Client: The target is a putative receptor protein-tyrosine kinase from fabids.

Target sequence: MTSLRKLNVGSNNLNSKIPSSLWGLTDILMLDLSSNAFIGDFPPDIGNLRELVILDLSRNQISSNIPTTISSLQNLQNLSLAHNKLNGPIPTSLGKMISLISLDLSQNMLTGAVPKSLESLVYLQNINFSYNRLQGEIPDGGPFKNCTAISFMHSGPLCGNLRLQVPPCGKNRMSMAKKI

Starting minibinder: MKEVPLKKGNSHEIDFDEFKEDNPDKSDDEAKQALLKQLEPVVELFEGKALKVEFLKTDDGKQVLRLTLQ

Computed backbone of the complex, before any changes:
Amino acid sequence: MTSLRKLNVGSNNLNSKIPSSLWGLTDILMLDLSSNAFIGDFPPDIGNLRELVILDLSRNQISSNIPTTISSLQNLQNLSLAHNKLNGPIPTSLGKMISLISLDLSQNMLTGAVPKSLESLVYLQNINFSYNRLQGEIPDGGPFKNCTAISFMHSGPLCGNLRLQVPPCGKNRMSMAKKI
Amino acid sequence: MKEVPLKKGNSHEIDFDEFKEDNPDKSDDEAKQALLKQLEPVVELFEGKALKVEFLKTDDGKQVLRLTLQ
Repeated sequence: MTSLRKLNVGSNNLNSKIPSSLWGLTDILMLDLSSNAFIGDFPPDIGNLRELVILDLSRNQISSNIPTTISSLQNLQNLSLAHNKLNGPIPTSLGKMISLISLDLSQNMLTGAVPKSLESLVYLQNINFSYNRLQGEIPDGGPFKNCTAISFMHSGPLCGNLRLQVPPCGKNRMSMAKKI
Repeated sequence: MKEVPLKKGNSHEIDFDEFKEDNPDKSDDEAKQALLKQLEPVVELFEGKALKVEFLKTDDGKQVLRLTLQ
């Protein structure tokens, strides 16, 4: 029934919640709602858009966690949720999105760890988790071998490979020595 | 071809003759209604904004649906 394949309404003064009718566009390949003033939750019905290749919701005011239903987007290559008010963890289920090439979650309030499951994403070339509230060890396998420090700057107390300009994950030995 | 790139202050035209070629079993009026139905989510995105939606014939005789964000 629907044959709209690409929708780009970025850089408008659109506000309110994203209307639920949008998630009925089941044939859509590209959805760019970036640089607007959308508020509210990132709806789990995003998983209905199974053909989606490019999703850009960056530079809005979306304030929920990232729904795990996003992992249903098996054809998704480019995901940007940058510059929002997203919170909670990066879902480990993102490691099932095998088609991902570019993943930008920067400039949010995301917490928890960088999921080790992302190491399995063999096509992933561009990762940006900067400017968040993440913690713990940055994975060092798979696509993370090609990351630079820019991908993790200002993201919270991360540790990992020194080439990423974070402390090694053995910093607790030094901290424990100081306690003595 | 089935793209809708809209920015404030601009308009976008959808090639209606091409849409009719993709829907050969429909009359002109049926094809217009089918295209408008596909665009309902786009119109809803702009609810409360100055979005103008009109079918036109261009100077070269081509039929288009024009979306203008004022």

Consultant: All the structures and binding outcomes here are computed, not measured.

Client: For the first trial, is V4Q enhancing, neutral or detrimental?

Consultant: Neutral, as predicted. Val4, in the binder's first strand, packs against target Leu4 and Leu7 and makes backbone hydrogen bonds with Lys6 and Asn8. Glutamine only grazes Asn8. Binder residues 2 and 8 also lose backbone bonds, while Glu3 and Pro5 gain contacts with target Asn8, perhaps compensating. Valine stays.

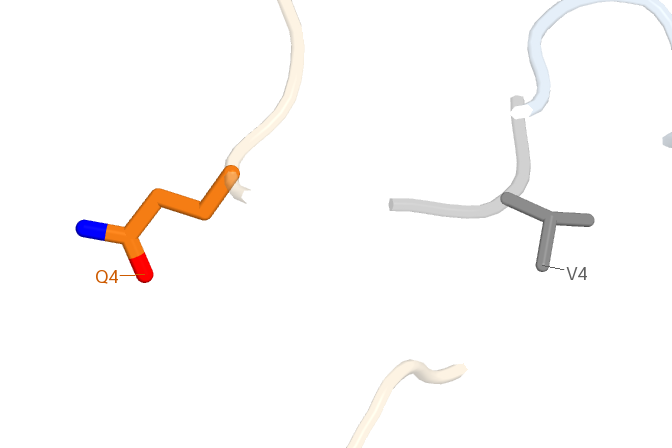
V4Q, with the old binder laid onto the new pose: old side chain gray, new orange, and no target residue (blue in close-ups) near enough to draw. Only one of the repeated predictions is pictured each time, with dashes for its possible hydrogen bonds; the text counts only contacts that most of the models share.

Client: Would V42M make the binder better?

Consultant: Probably not; it looks worse. Val42, in the binder's second helix, rests against target Leu7. Methionine yields no reliable pose, so I can only infer that its longer chain fits poorly.

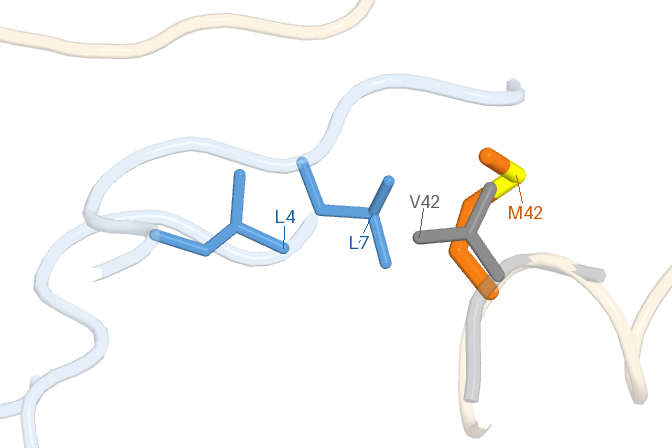
V42M beside target Leu4 and Leu7.

Client: How does E44V compare with the best design so far?

Consultant: It falls short in the prediction. Glu44, on that helix, lies against target Pro19 and hydrogen-bonds to Ser21. Valine cannot make that bond, a plausible cause, though its placement is uncertain.

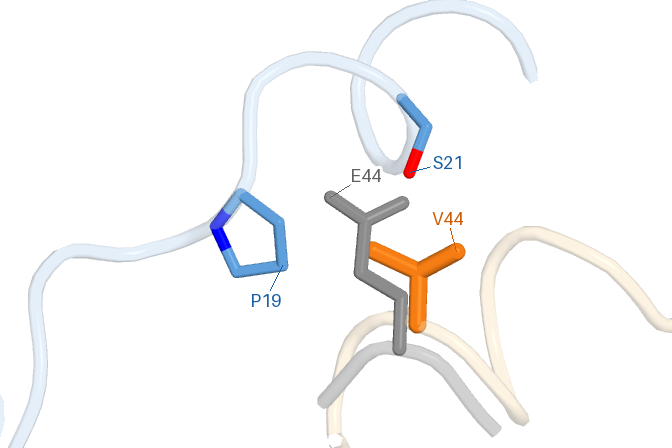
E44V near target Pro19 and Ser21.

Client: Rate K8R: helps, hurts or neutral?

Consultant: Computed as neutral. This binder loop residue bonds to target Asn12 through its backbone, which arginine does equally well. Lysine stays.

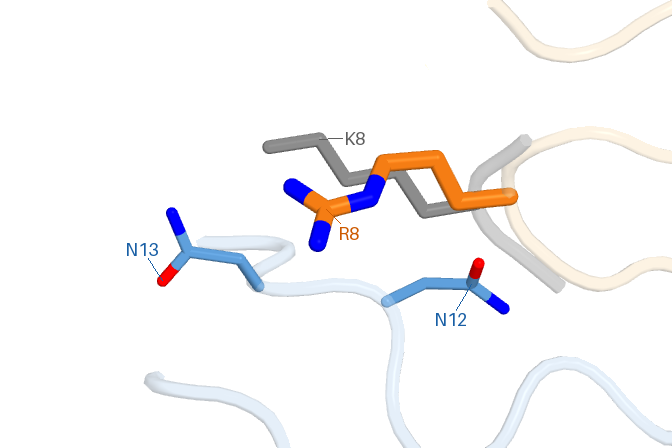
K8R with target Asn12 and Asn13.

Client: Choose a label for P5N: beneficial, detrimental or neutral.

Consultant: Beneficial, with a large predicted gain. Binder Pro5 only skims target Asn8, whereas asparagine packs against it. Proline also restricts the backbone and lacks an amide hydrogen, so replacing it may help this strand pair with the target's. The swap is carried forward.

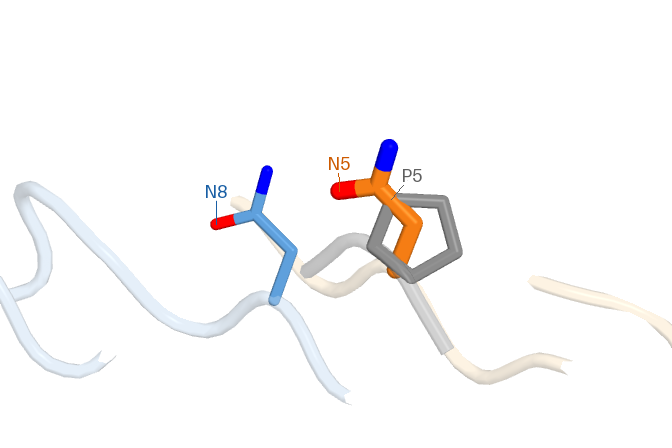
P5N next to target Asn8.

Client: How would you classify P41D?

Consultant: Strongly detrimental in the model. Pro41, in the binder's second helix, sits against target Ser21, Leu22 and Leu25. Aspartate touches and hydrogen-bonds to Ser21 but loses both leucines. A charge seems a poor exchange for nonpolar contact here.

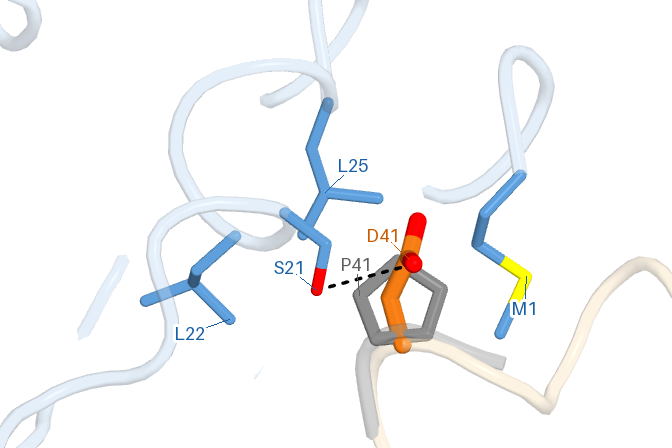
P41D among target Met1, Ser21, Leu22 and Leu25.

Client: Would L6T improve the binder?

Consultant: Probably not; it looks far worse. Leu6, in the binder's first strand, bonds through its backbone to target Asn8 and Asn12. Threonine keeps the Asn8 pairing and offers side-chain bonds to both, but binder Lys8 loses its bond to Asn12. That hardly explains so large a drop; leucine may help hold the binder's shape.

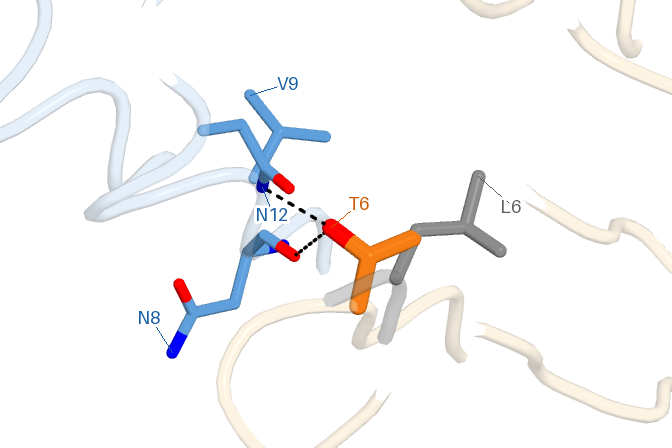
L6T with target Asn8, Val9 and Asn12.

Client: How does K2E compare in affinity?

Consultant: It is predicted to match the best design so far. Either residue in this binder strand pairs backbone to backbone with target Arg5 and Lys6, so charge appears to matter little. The swap is not kept.

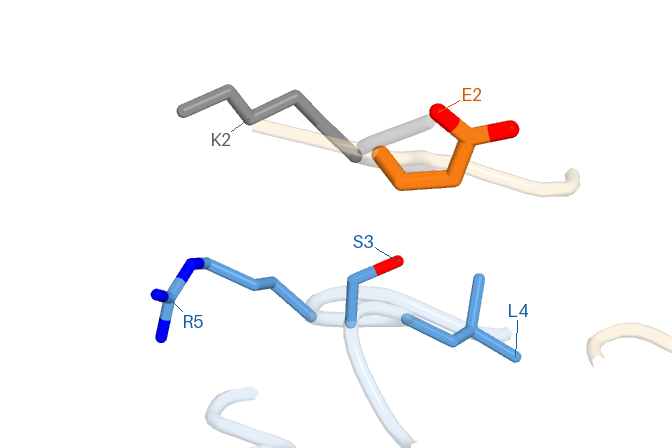
K2E alongside target Ser3, Leu4 and Arg5.

Client: Does L69Y help, hurt or do neither?

Consultant: It helps, by the prediction. Leu69, in the binder's fourth strand, scarcely reaches target Asn12. Tyrosine packs against both Asn12 and Leu14, and binder Lys7 gains a hydrogen bond to target Asn8. The ring's longer reach probably suits this loop. It joins Asn5 in the best design so far.

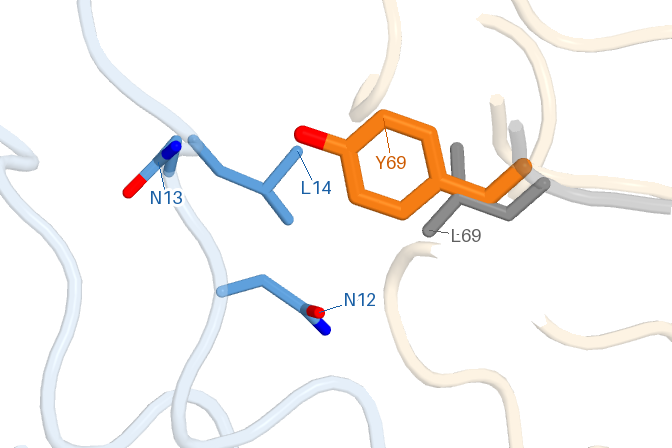
L69Y near target Asn12, Asn13 and Leu14.

Client: Which label fits L45Y?

Consultant: Detrimental, with a large computed loss. Leu45, on the binder's second helix, nestles among target Pro19, Leu22, Leu33 and Phe38. Tyrosine gives no trustworthy pose. Its bulk and hydroxyl may both be unwelcome in that hydrophobic patch.

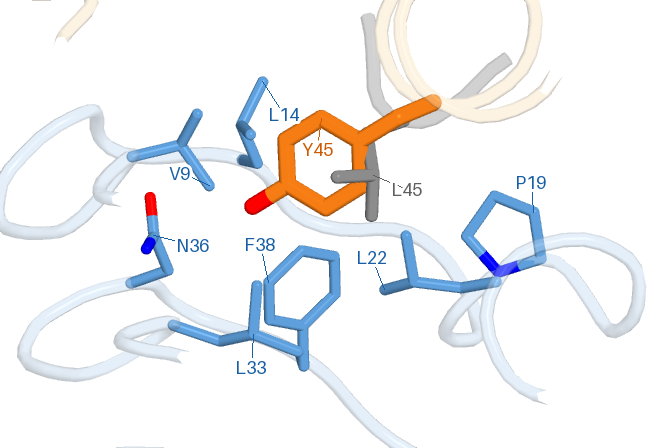
L45Y amid target Val9, Leu14, Pro19, Leu22, Leu33, Asn36 and Phe38.

Client: Classify the effect of V4A.

Consultant: Predicted to be detrimental. Alanine keeps the backbone bonds to target Lys6 and Asn8 but gives up valine's packing on Leu4 and Leu7. Binder Glu3 gains a salt bridge to target Lys6, and binder Leu6 touches target Val9. The missing packing may outweigh these gains, although glutamine shed it without penalty in an earlier design with rearranged contacts.

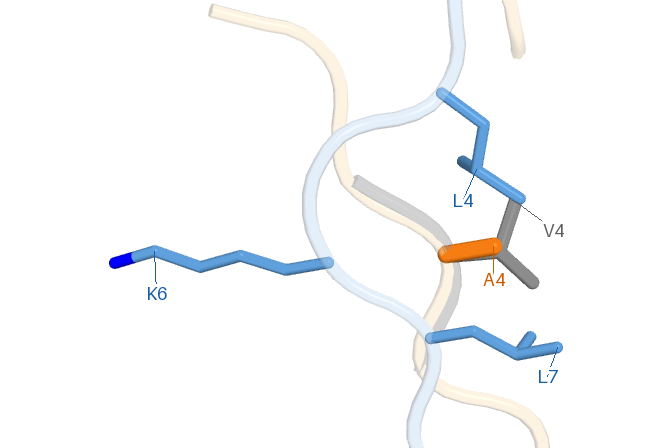
V4A beside target Leu4, Lys6 and Leu7.

Client: Would L45K be an improvement?

Consultant: Probably not; it looks much worse, and no dependable pose emerges. Lysine would put a charge where leucine meets target Pro19, Leu22, Leu33 and Phe38. Together with tyrosine, this suggests the patch needs a moderately sized, nonpolar partner.

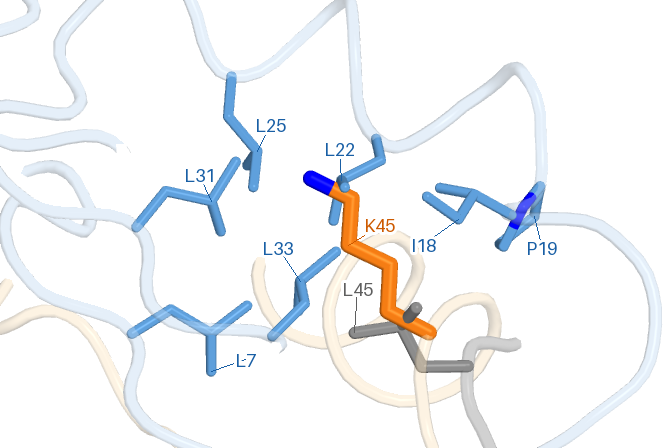
L45K laid onto the earlier design's pose, with target Leu7, Ile18, Pro19, Leu22, Leu25, Leu31 and Leu33.

Client: How does Q38N measure up?

Consultant: Its predicted affinity is about level. Gln38, in the binder's second helix, hydrogen-bonds to the backbone of target Thr2, and the shorter amide does too. Glutamine stays.

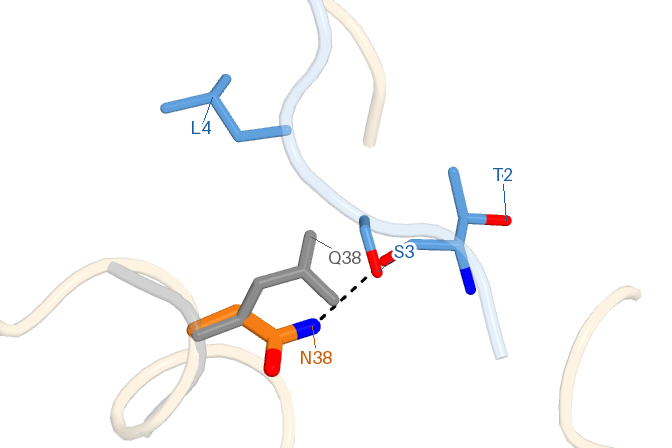
Q38N with target Thr2, Ser3 and Leu4.

Client: How do you rate L6Q?

Consultant: It hurts badly in the model. Binder Leu6 makes backbone bonds to target Asn8 and Asn12, while glutamine leaves the pose unresolved. Both polar replacements fare poorly, hinting that leucine supports the strand, but the contacts don't establish that.

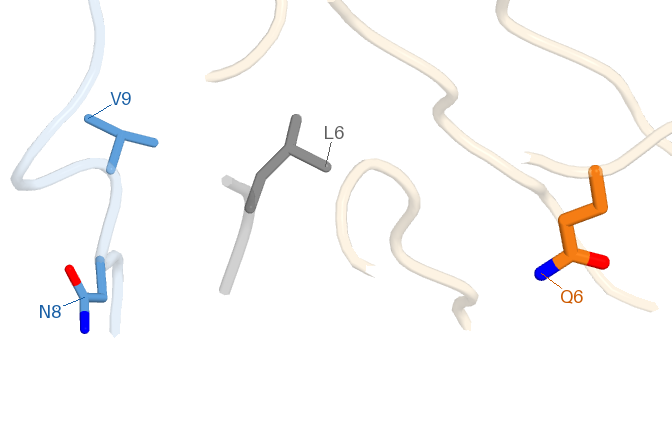
L6Q laid onto the earlier design's pose, near target Asn8 and Val9.

Client: What label would you give D22G?

Consultant: Neutral, as computed. Asp22, in the binder's first helix, just brushes target Thr2, and glycine just brushes target Met1. There seems little to lose. Aspartate stays.

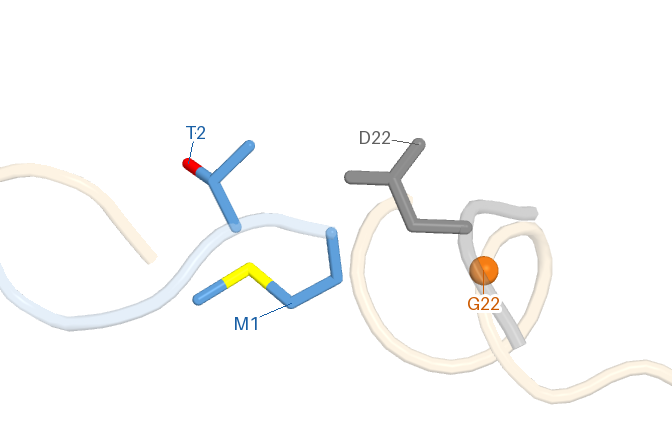
D22G near target Met1 and Thr2.

Client: And how would you classify D22T?

Consultant: Also predicted neutral. Threonine packs against target Thr2 more fully than aspartate does, but the extra contact brings no clear benefit, so it is not kept.

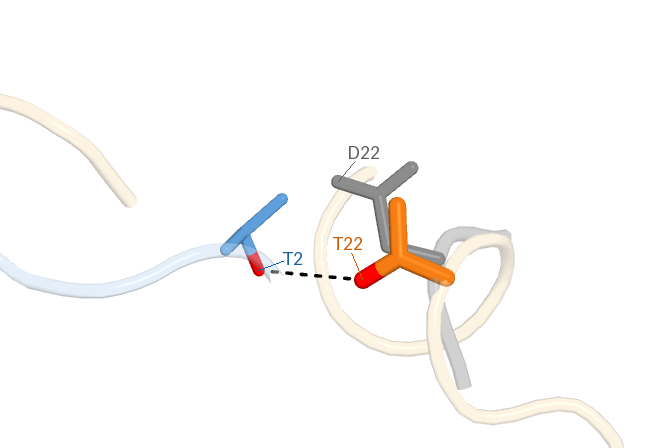
D22T beside target Thr2.

Client: Would K2M make the binder better?

Consultant: Probably, yes. Methionine retains lysine's backbone bonds to target Arg5 and Lys6 and adds packing on Ser3 and Leu4, while binder Phe19 meets target Thr2. Since reversing the charge changed little, the gain likely comes from nonpolar contact. The swap is carried forward.

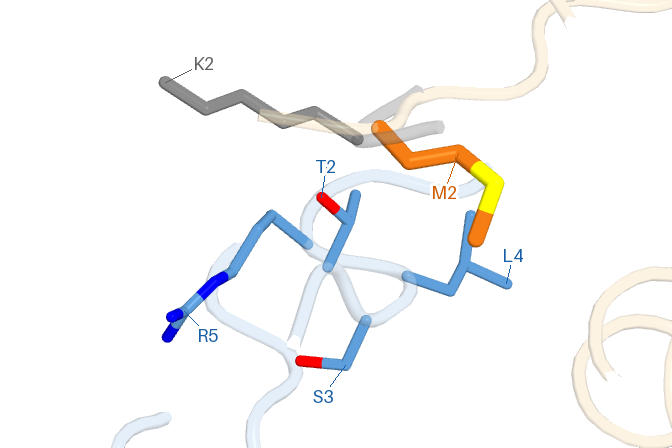
K2M with target Thr2, Ser3, Leu4 and Arg5.

Client: How does K8R compare with the best design so far, now that it has changed?

Consultant: The predictions again match closely. Both residues make the same backbone bond to target Asn12, and lysine stays.

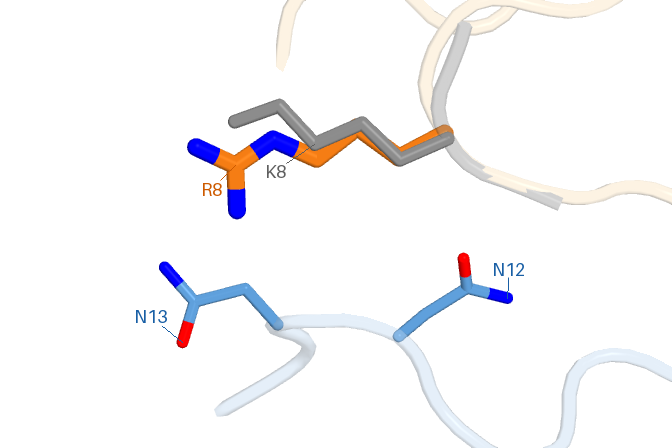
K8R next to target Asn12 and Asn13.

Client: Which design is best overall?

Consultant: The one carrying K2M/P5N/L69Y. It is predicted to bind far better than the start, with a confidently modelled interface.

Final sequence: MMEVNLKKGNSHEIDFDEFKEDNPDKSDDEAKQALLKQLEPVVELFEGKALKVEFLKTDDGKQVLRLTYQ

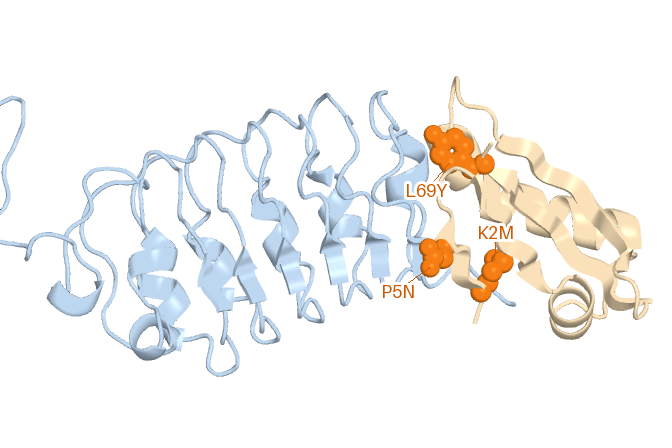
The final complex, target pale blue and binder pale orange, with side chains that differ from the start as orange spheres.

Client: What does this target want from a binder?

Consultant: The predictions favor a strand paired with target Arg5 through Asn8, using the backbone of binder residues 2, 4 and 6. Along it, they prefer methionine at 2 to reach target Ser3 and Leu4, valine over alanine at 4 against target Leu4 and Leu7, asparagine over proline at 5, and leucine over polar residues at 6.

They also favor a helix with compact nonpolar side chains: binder Pro41 against target Leu22 and Leu25, Val42 against Leu7, and Leu45 among Pro19, Leu22, Leu33 and Phe38. Beside these, binder Glu44 bonds to target Ser21, and binder Tyr69 ends up packing on target Asn12 and bonding to its backbone.

Binder positions 8, 22 and 38 tolerate the swaps tried. The predictions argue against charge at 41 or 45, larger side chains at 42 or 45, and giving up the hydrogen-bonding side chain at 44.